# Interface changes in a minibinder against a Methanospirillum translational repressor

The target was the cytotoxic translational repressor of a toxin-antitoxin stability system from Methanospirillum.

Target sequence (possibly a single domain): MKVEVEIKACNFVKELPIKGRRIILKQLRRLEEPFLVSEIEKIGHDVYRLHIGRTYTVFFMIYPEGDLVRVTDILPIKTAHKRYNRFA

Starting binder sequence: PSPKFRSLARAIERPAVAGVANGGRFAIPLSEILMIPAMTPREKRESIAFLRRLLARYEAAVREYERRGDTRSEAYLTTRNKARLTAAFIDLAQ

All structures were computer-generated models, and effects on binding were predicted from them rather than measured.

## P15Q+I33M

Binder Pro15, in the first helix, had no stable target contact, while Ile33, in the second, rested against target Val5 and Leu25. The double mutant was predicted to enhance affinity and became the parent, the design to which further changes were applied. Gln15 hydrogen-bonded to target Glu4, and Met33 additionally reached target Cys10. Either could have offset the contacts lost elsewhere.

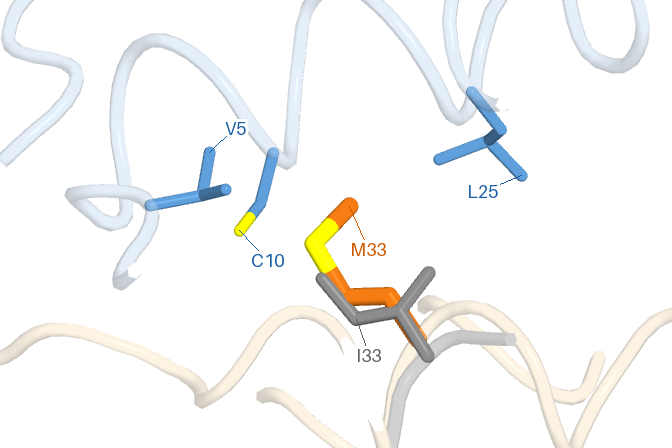
I33M beside target Val5, Cys10 and Leu25, with the old side chain gray, the new one orange and target residues blue. Here and below, any dashes link polar atoms that lie close in one sampled model; the text goes by what most predictions agree on, which may be fewer bonds.

## A27L+L30H

Ala27, on the binder's strand, touched target Glu4 and Glu6. Leu30, in the second helix, shared a backbone hydrogen bond with target Val3 and nestled among Val3, Leu28 and Arg29. Once both changes were introduced, the predicted interaction weakened greatly. No reliable pose emerged; crowding by leucine and the placement of polar histidine on a nonpolar patch were both possible causes.

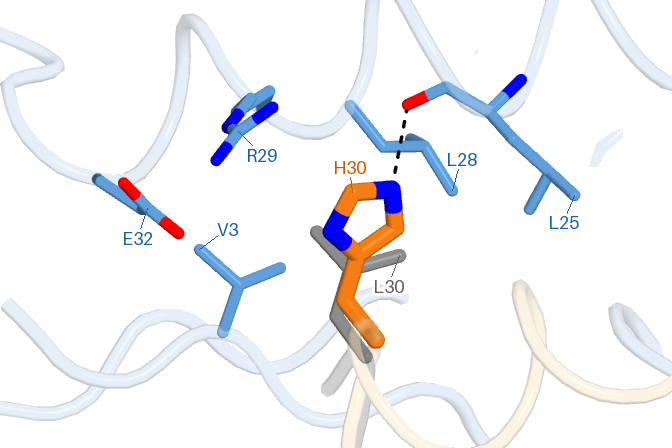
L30H with target Val3, Leu25, Leu28, Arg29 and Glu32.

## L34K+D91F

Binder Leu34, in the second helix, lay against target Leu25 and Arg29, and Asp91, in the fourth, against target Lys14. This mutant was expected to bind far less avidly than the parent. Its position on the target was uncertain. Lysine may have been repelled by target Arg29, although its effect was not isolated.

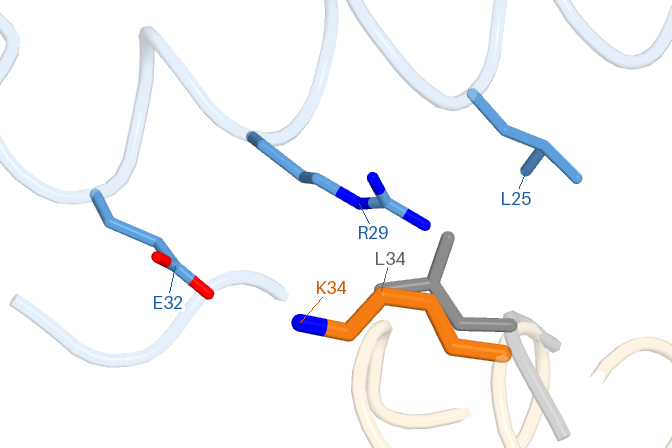
L34K near target Leu25, Arg29 and Glu32.

## Q15M+R25A

Binder Gln15 hydrogen-bonded to target Glu4, while the loop residue Arg25 formed a salt bridge with target Glu6 and a backbone hydrogen bond to Arg70. The pair of changes reduced computed affinity. The complex could not be modelled with confidence, but neither new side chain could offer a polar partner to a glutamate.

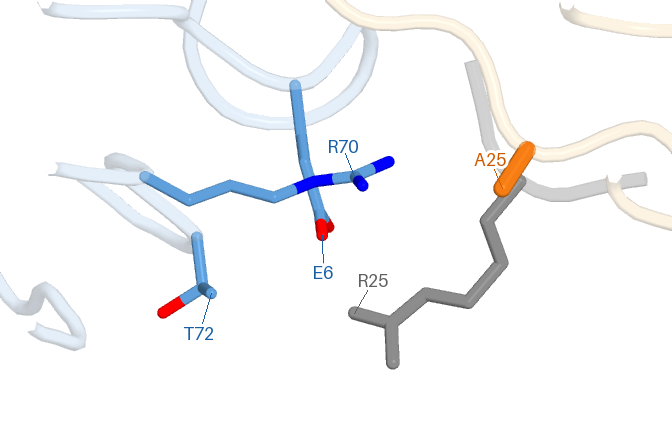
R25A with target Glu6, Arg70 and Thr72.

## R25Y+I28F

Binder Arg25 paired with target Glu6. Ile28, on the strand, bonded backbone to backbone with target Val5 and touched Ile7 and Cys10. With aromatic residues at both positions, the predicted interaction weakened. In the absence of a dependable pose, the lost charge and the added bulk remained equally plausible explanations.

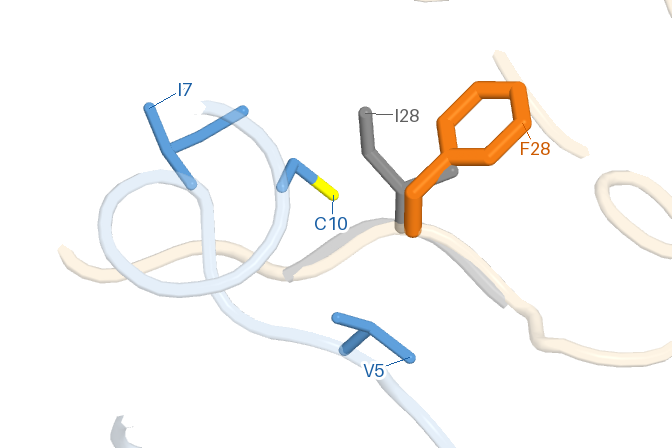
I28F beside target Val5, Ile7 and Cys10.

## L30R+D91E

Binder Leu30 sat among target Val3, Leu28 and Arg29, and binder Asp91 met target Lys14. The mutant was predicted to bind much less avidly than the parent. No trustworthy complex was obtained. Putting a charge in place of leucine was the more drastic change chemically, but the longer acid could also have contributed.

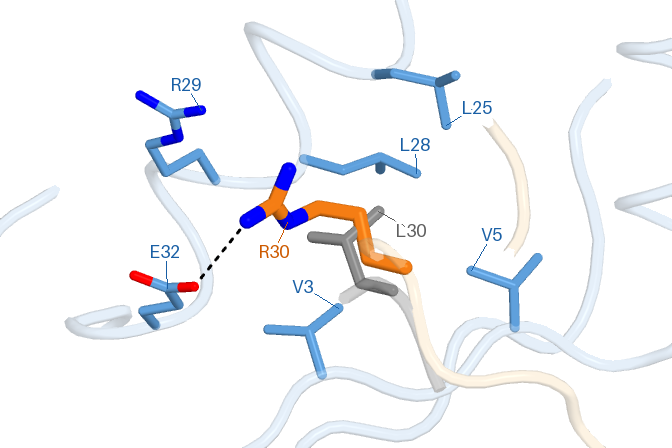
L30R with target Val3, Val5, Leu25, Leu28, Arg29 and Glu32.

## Q15H+A88Y

Binder Gln15 bonded to target Glu4, whereas Ala88, in the fourth helix, only grazed target Ile7. Together the changes lowered predicted affinity. The binding mode was unresolved; histidine may have failed to replace the glutamine's bond, or tyrosine may have lacked room.

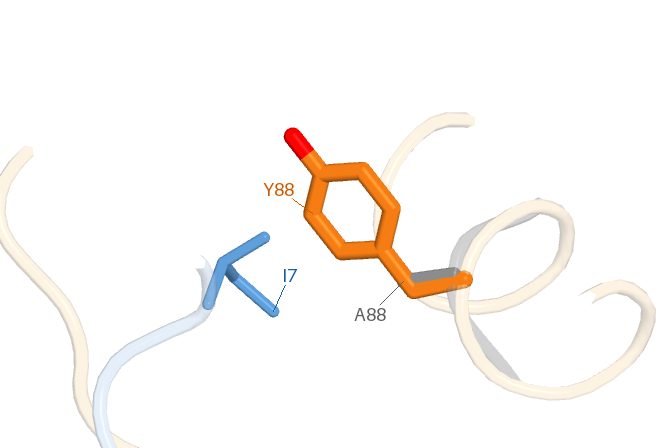
A88Y, laid onto the parent's pose, near target Ile7.

## F26M+D91N

The binder's loop residue Phe26 leaned on target Ile7 and shared a backbone hydrogen bond with it, while binder Asp91 contacted target Lys14. Once these changes were made, the modelled interaction strengthened greatly, and the mutant became the parent. Met26 retained the backbone bond without the packing, and Asn91 made a backbone hydrogen bond with target Lys14. These modest differences did not explain so large a gain, and neither change could be credited alone.

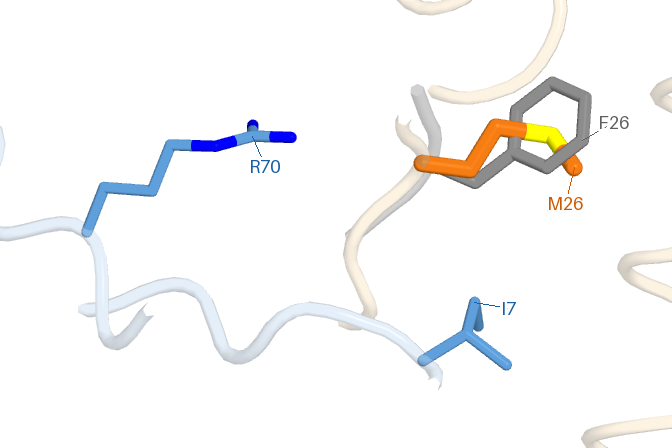
F26M beside target Ile7 and Arg70.

## L30E

Binder Leu30 occupied the patch formed by target Val3, Leu28 and Arg29. With glutamate there, the binder was expected to bind far less avidly than the parent. Glu30 kept the backbone bond to target Val3 and added a hydrogen bond to the Arg29 backbone, but it lost Leu28 and lay near Glu32. Poorer hydrophobic packing and repulsion between the acids probably outweighed the new bond.

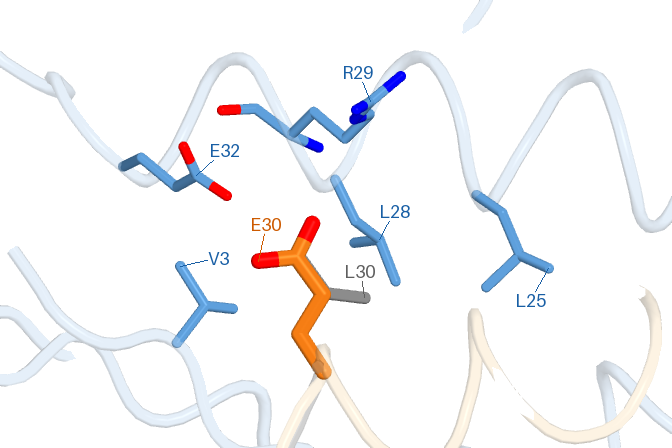
L30E among target Val3, Leu25, Leu28, Arg29 and Glu32.

## Q15A

The side chain of binder Gln15 hydrogen-bonded to target Glu4. Shortening it to alanine sharply reduced predicted affinity. Ala15 made no lasting contact, and binder Ala27 lost touch with target Val5. As a single change, this suggested that the glutamine's bond was an important part of the interface.

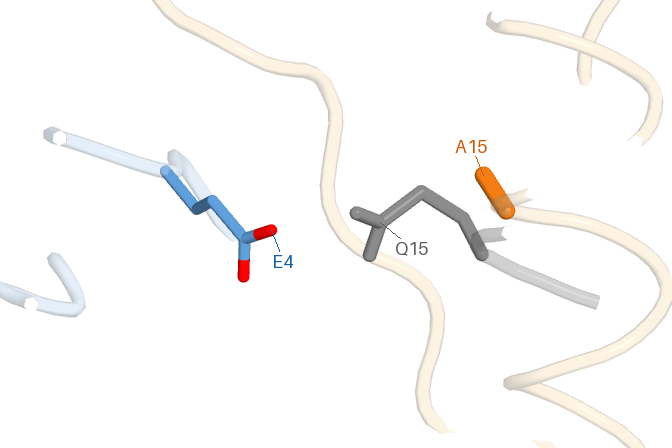
Q15A with target Glu4.

## Q15R

Binder Gln15, the partner of target Glu4, was next replaced by arginine. With this change, the computed interaction weakened greatly. Despite its complementary charge, Arg15 formed no steady contact, and new backbone bonds from binder Leu92 and Gln94 to target Arg21 did not compensate. Length and geometry apparently mattered more here than charge.

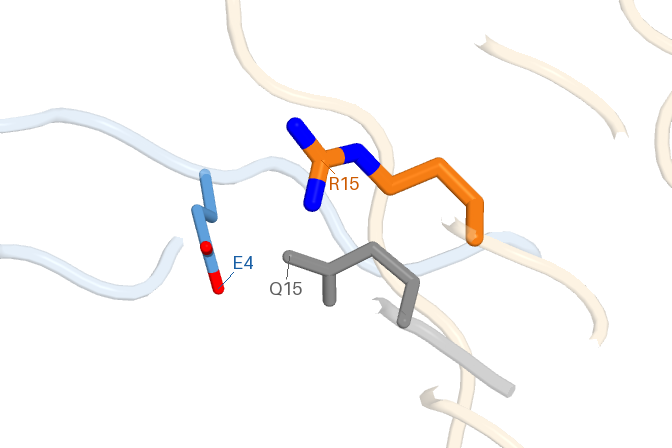
Q15R with target Glu4.

## P29S+L30R

Pro29, on the binder's strand, brushed target Val3 and Glu4, and its neighbour Leu30 engaged target Val3, Leu28 and Arg29. The mutant was predicted to bind far less avidly than the parent. Yet Ser29 touched as lightly as proline had, and Arg30 kept leucine's contacts while adding a salt bridge to target Glu32 and a bond to the Leu25 backbone. Repulsion from target Arg29, the cost of burying a charge or the loss of proline's rigidity may have outweighed these additions.

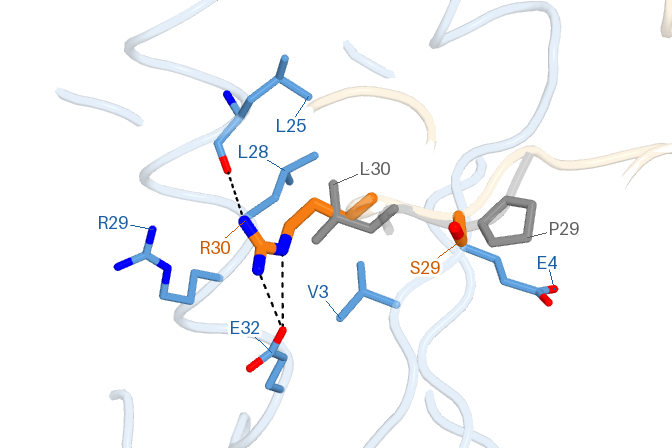
P29S+L30R with target Val3, Glu4, Leu25, Leu28, Arg29 and Glu32.

## M33I

Binder Met33, which touched target Val5, Cys10 and Leu25, was returned to isoleucine. The change enhanced predicted affinity and was carried forward. Ile33 gave up target Cys10, but binder Leu92 now met target Cys10 and Val13, and binder Leu85 met target Ile7. The shorter, branched side chain may have let the fourth helix settle better. This also suggested that the gain from P15Q+I33M had come from glutamine.

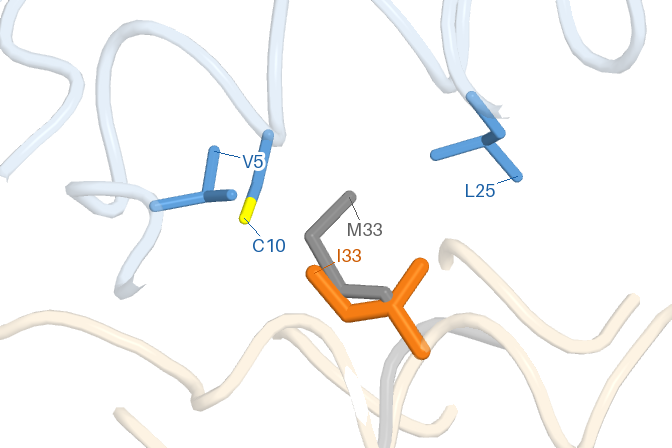
M33I beside target Val5, Cys10 and Leu25.

## P29I+L30A

Binder Pro29 made glancing contact with target Val3 and Glu4, while binder Leu30 spanned target Val3, Leu28 and Arg29. Once both were replaced, the predicted interaction weakened severely. Ile29 reached target Lys2, but Ala30 retained only target Val3. Alanine was probably too small for the patch, although removing proline may have shared in the loss.

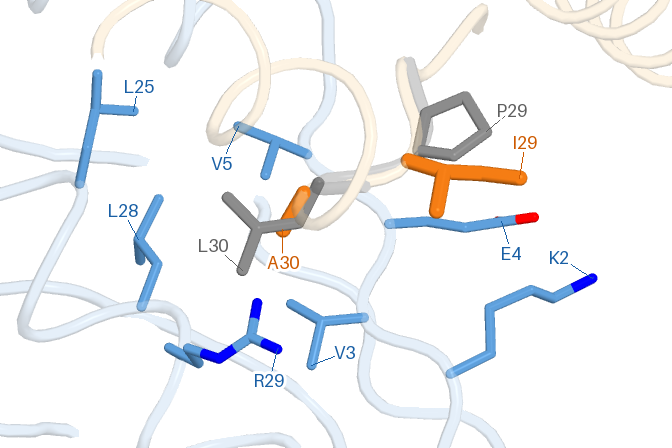
P29I+L30A with target Lys2, Val3, Glu4, Val5, Leu25, Leu28 and Arg29.

## P29Y

Binder Pro29, in faint contact with target Val3 and Glu4, was changed alone. The mutant was expected to bind much less avidly than the parent. Tyr29 lay against target Lys2 and Glu4, while binder Leu92 lost target Lys14. Proline's value may therefore have lain in restraining the backbone between binder Ile28 and Leu30, both hydrogen-bonded to the target's strand.

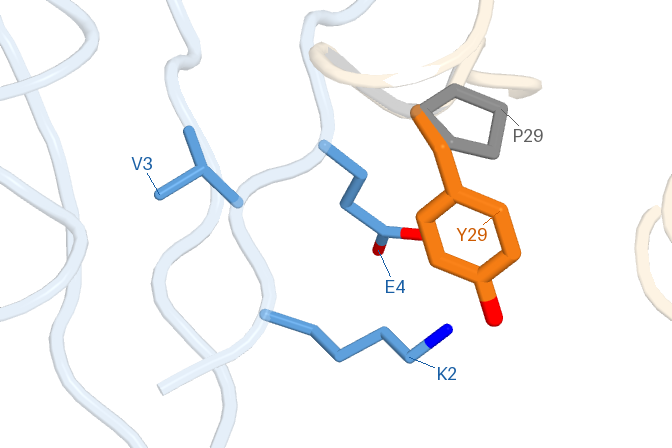
P29Y near target Lys2, Val3 and Glu4.

## Q15H+P29Y

Binder Gln15 bonded to target Glu4, and binder Pro29 skimmed both that residue and target Val3. The combination strongly reduced modelled affinity. His15 found no stable partner, Tyr29 again met target Lys2 and Glu4, and binder Leu92 lost target Lys14 and Arg21. The result was consistent with a preference for glutamine and proline, although histidine's share could not be separated.

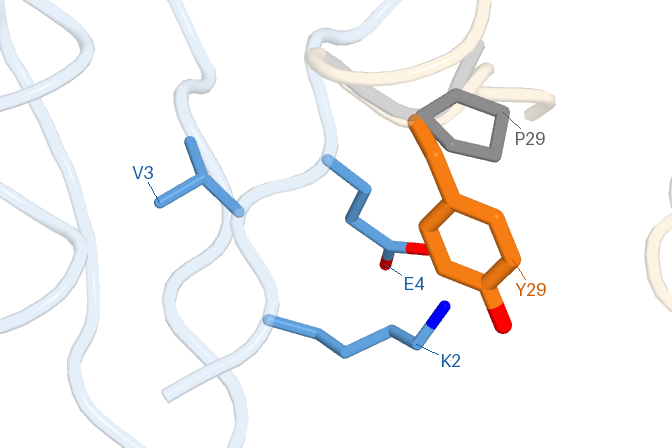
The P29Y change of this mutant, with target Lys2, Val3 and Glu4.

## M26L+P37A

In the parent, binder Met26 both touched target Ile7 and bonded to its backbone, whereas Pro37, in the second helix, had no persistent contact. With both changes in place, the predicted interaction strengthened, and the mutant was retained. Leu26 preserved those contacts, Ala37 just reached target Leu25, and binder Asn91 exchanged packing against target Lys14 for a hydrogen bond to Asn11. Leucine may have fitted more firmly, or alanine may have favored the helix, but neither was tested alone.

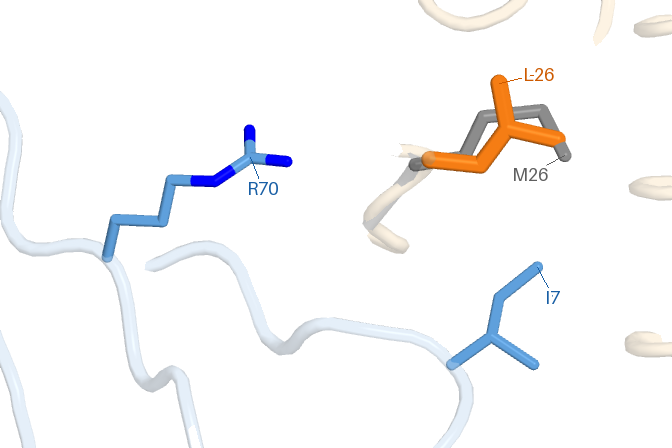
M26L beside target Ile7 and Arg70.

## P15Q+F26L+P37A+D91N

This last mutant was the best of the series and was predicted to bind far better than the starting design, through a confidently modelled interface. Its net changes were P15Q+F26L+P37A+D91N.

Final binder sequence: PSPKFRSLARAIERQAVAGVANGGRLAIPLSEILMIAAMTPREKRESIAFLRRLLARYEAAVREYERRGDTRSEAYLTTRNKARLTAAFINLAQ

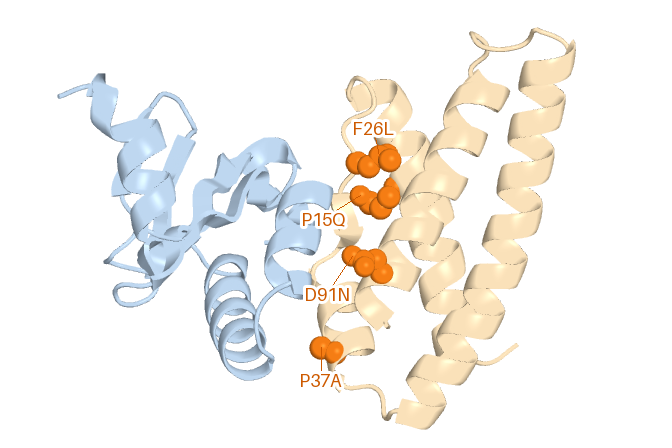
The final complex, with the target pale blue, the binder pale orange and side chains that differ from the start as orange spheres.

The predictions favored a binder whose backbone at positions 26, 28 and 30 paired with target Ile7, Val5 and Val3, respectively. Aliphatic side chains surrounded these bonds: binder Leu26 on target Ile7, Ile28 on Cys10, Leu30 on Val3, Leu28 and Arg29, and Ile33 and Leu34 around Leu25. Single changes supported leucine at 30, isoleucine over methionine at 33, proline at 29 and glutamine at 15, facing target Glu4. Support for the binder's Arg25 opposite target Glu6, Asn91 opposite target Asn11, and small residues at 27, 37 and 88 came only from combined changes, as did that for the side chains at 26, 28 and 34.

The predictions disfavored every replacement of binder Gln15 or Pro29 that was tried, and charged, polar or very small residues at 30. Less certainly, they argued against added bulk at 27, 28 or 88 and lysine at 34. An extra salt bridge or a larger contact surface did not by itself ensure better predicted binding.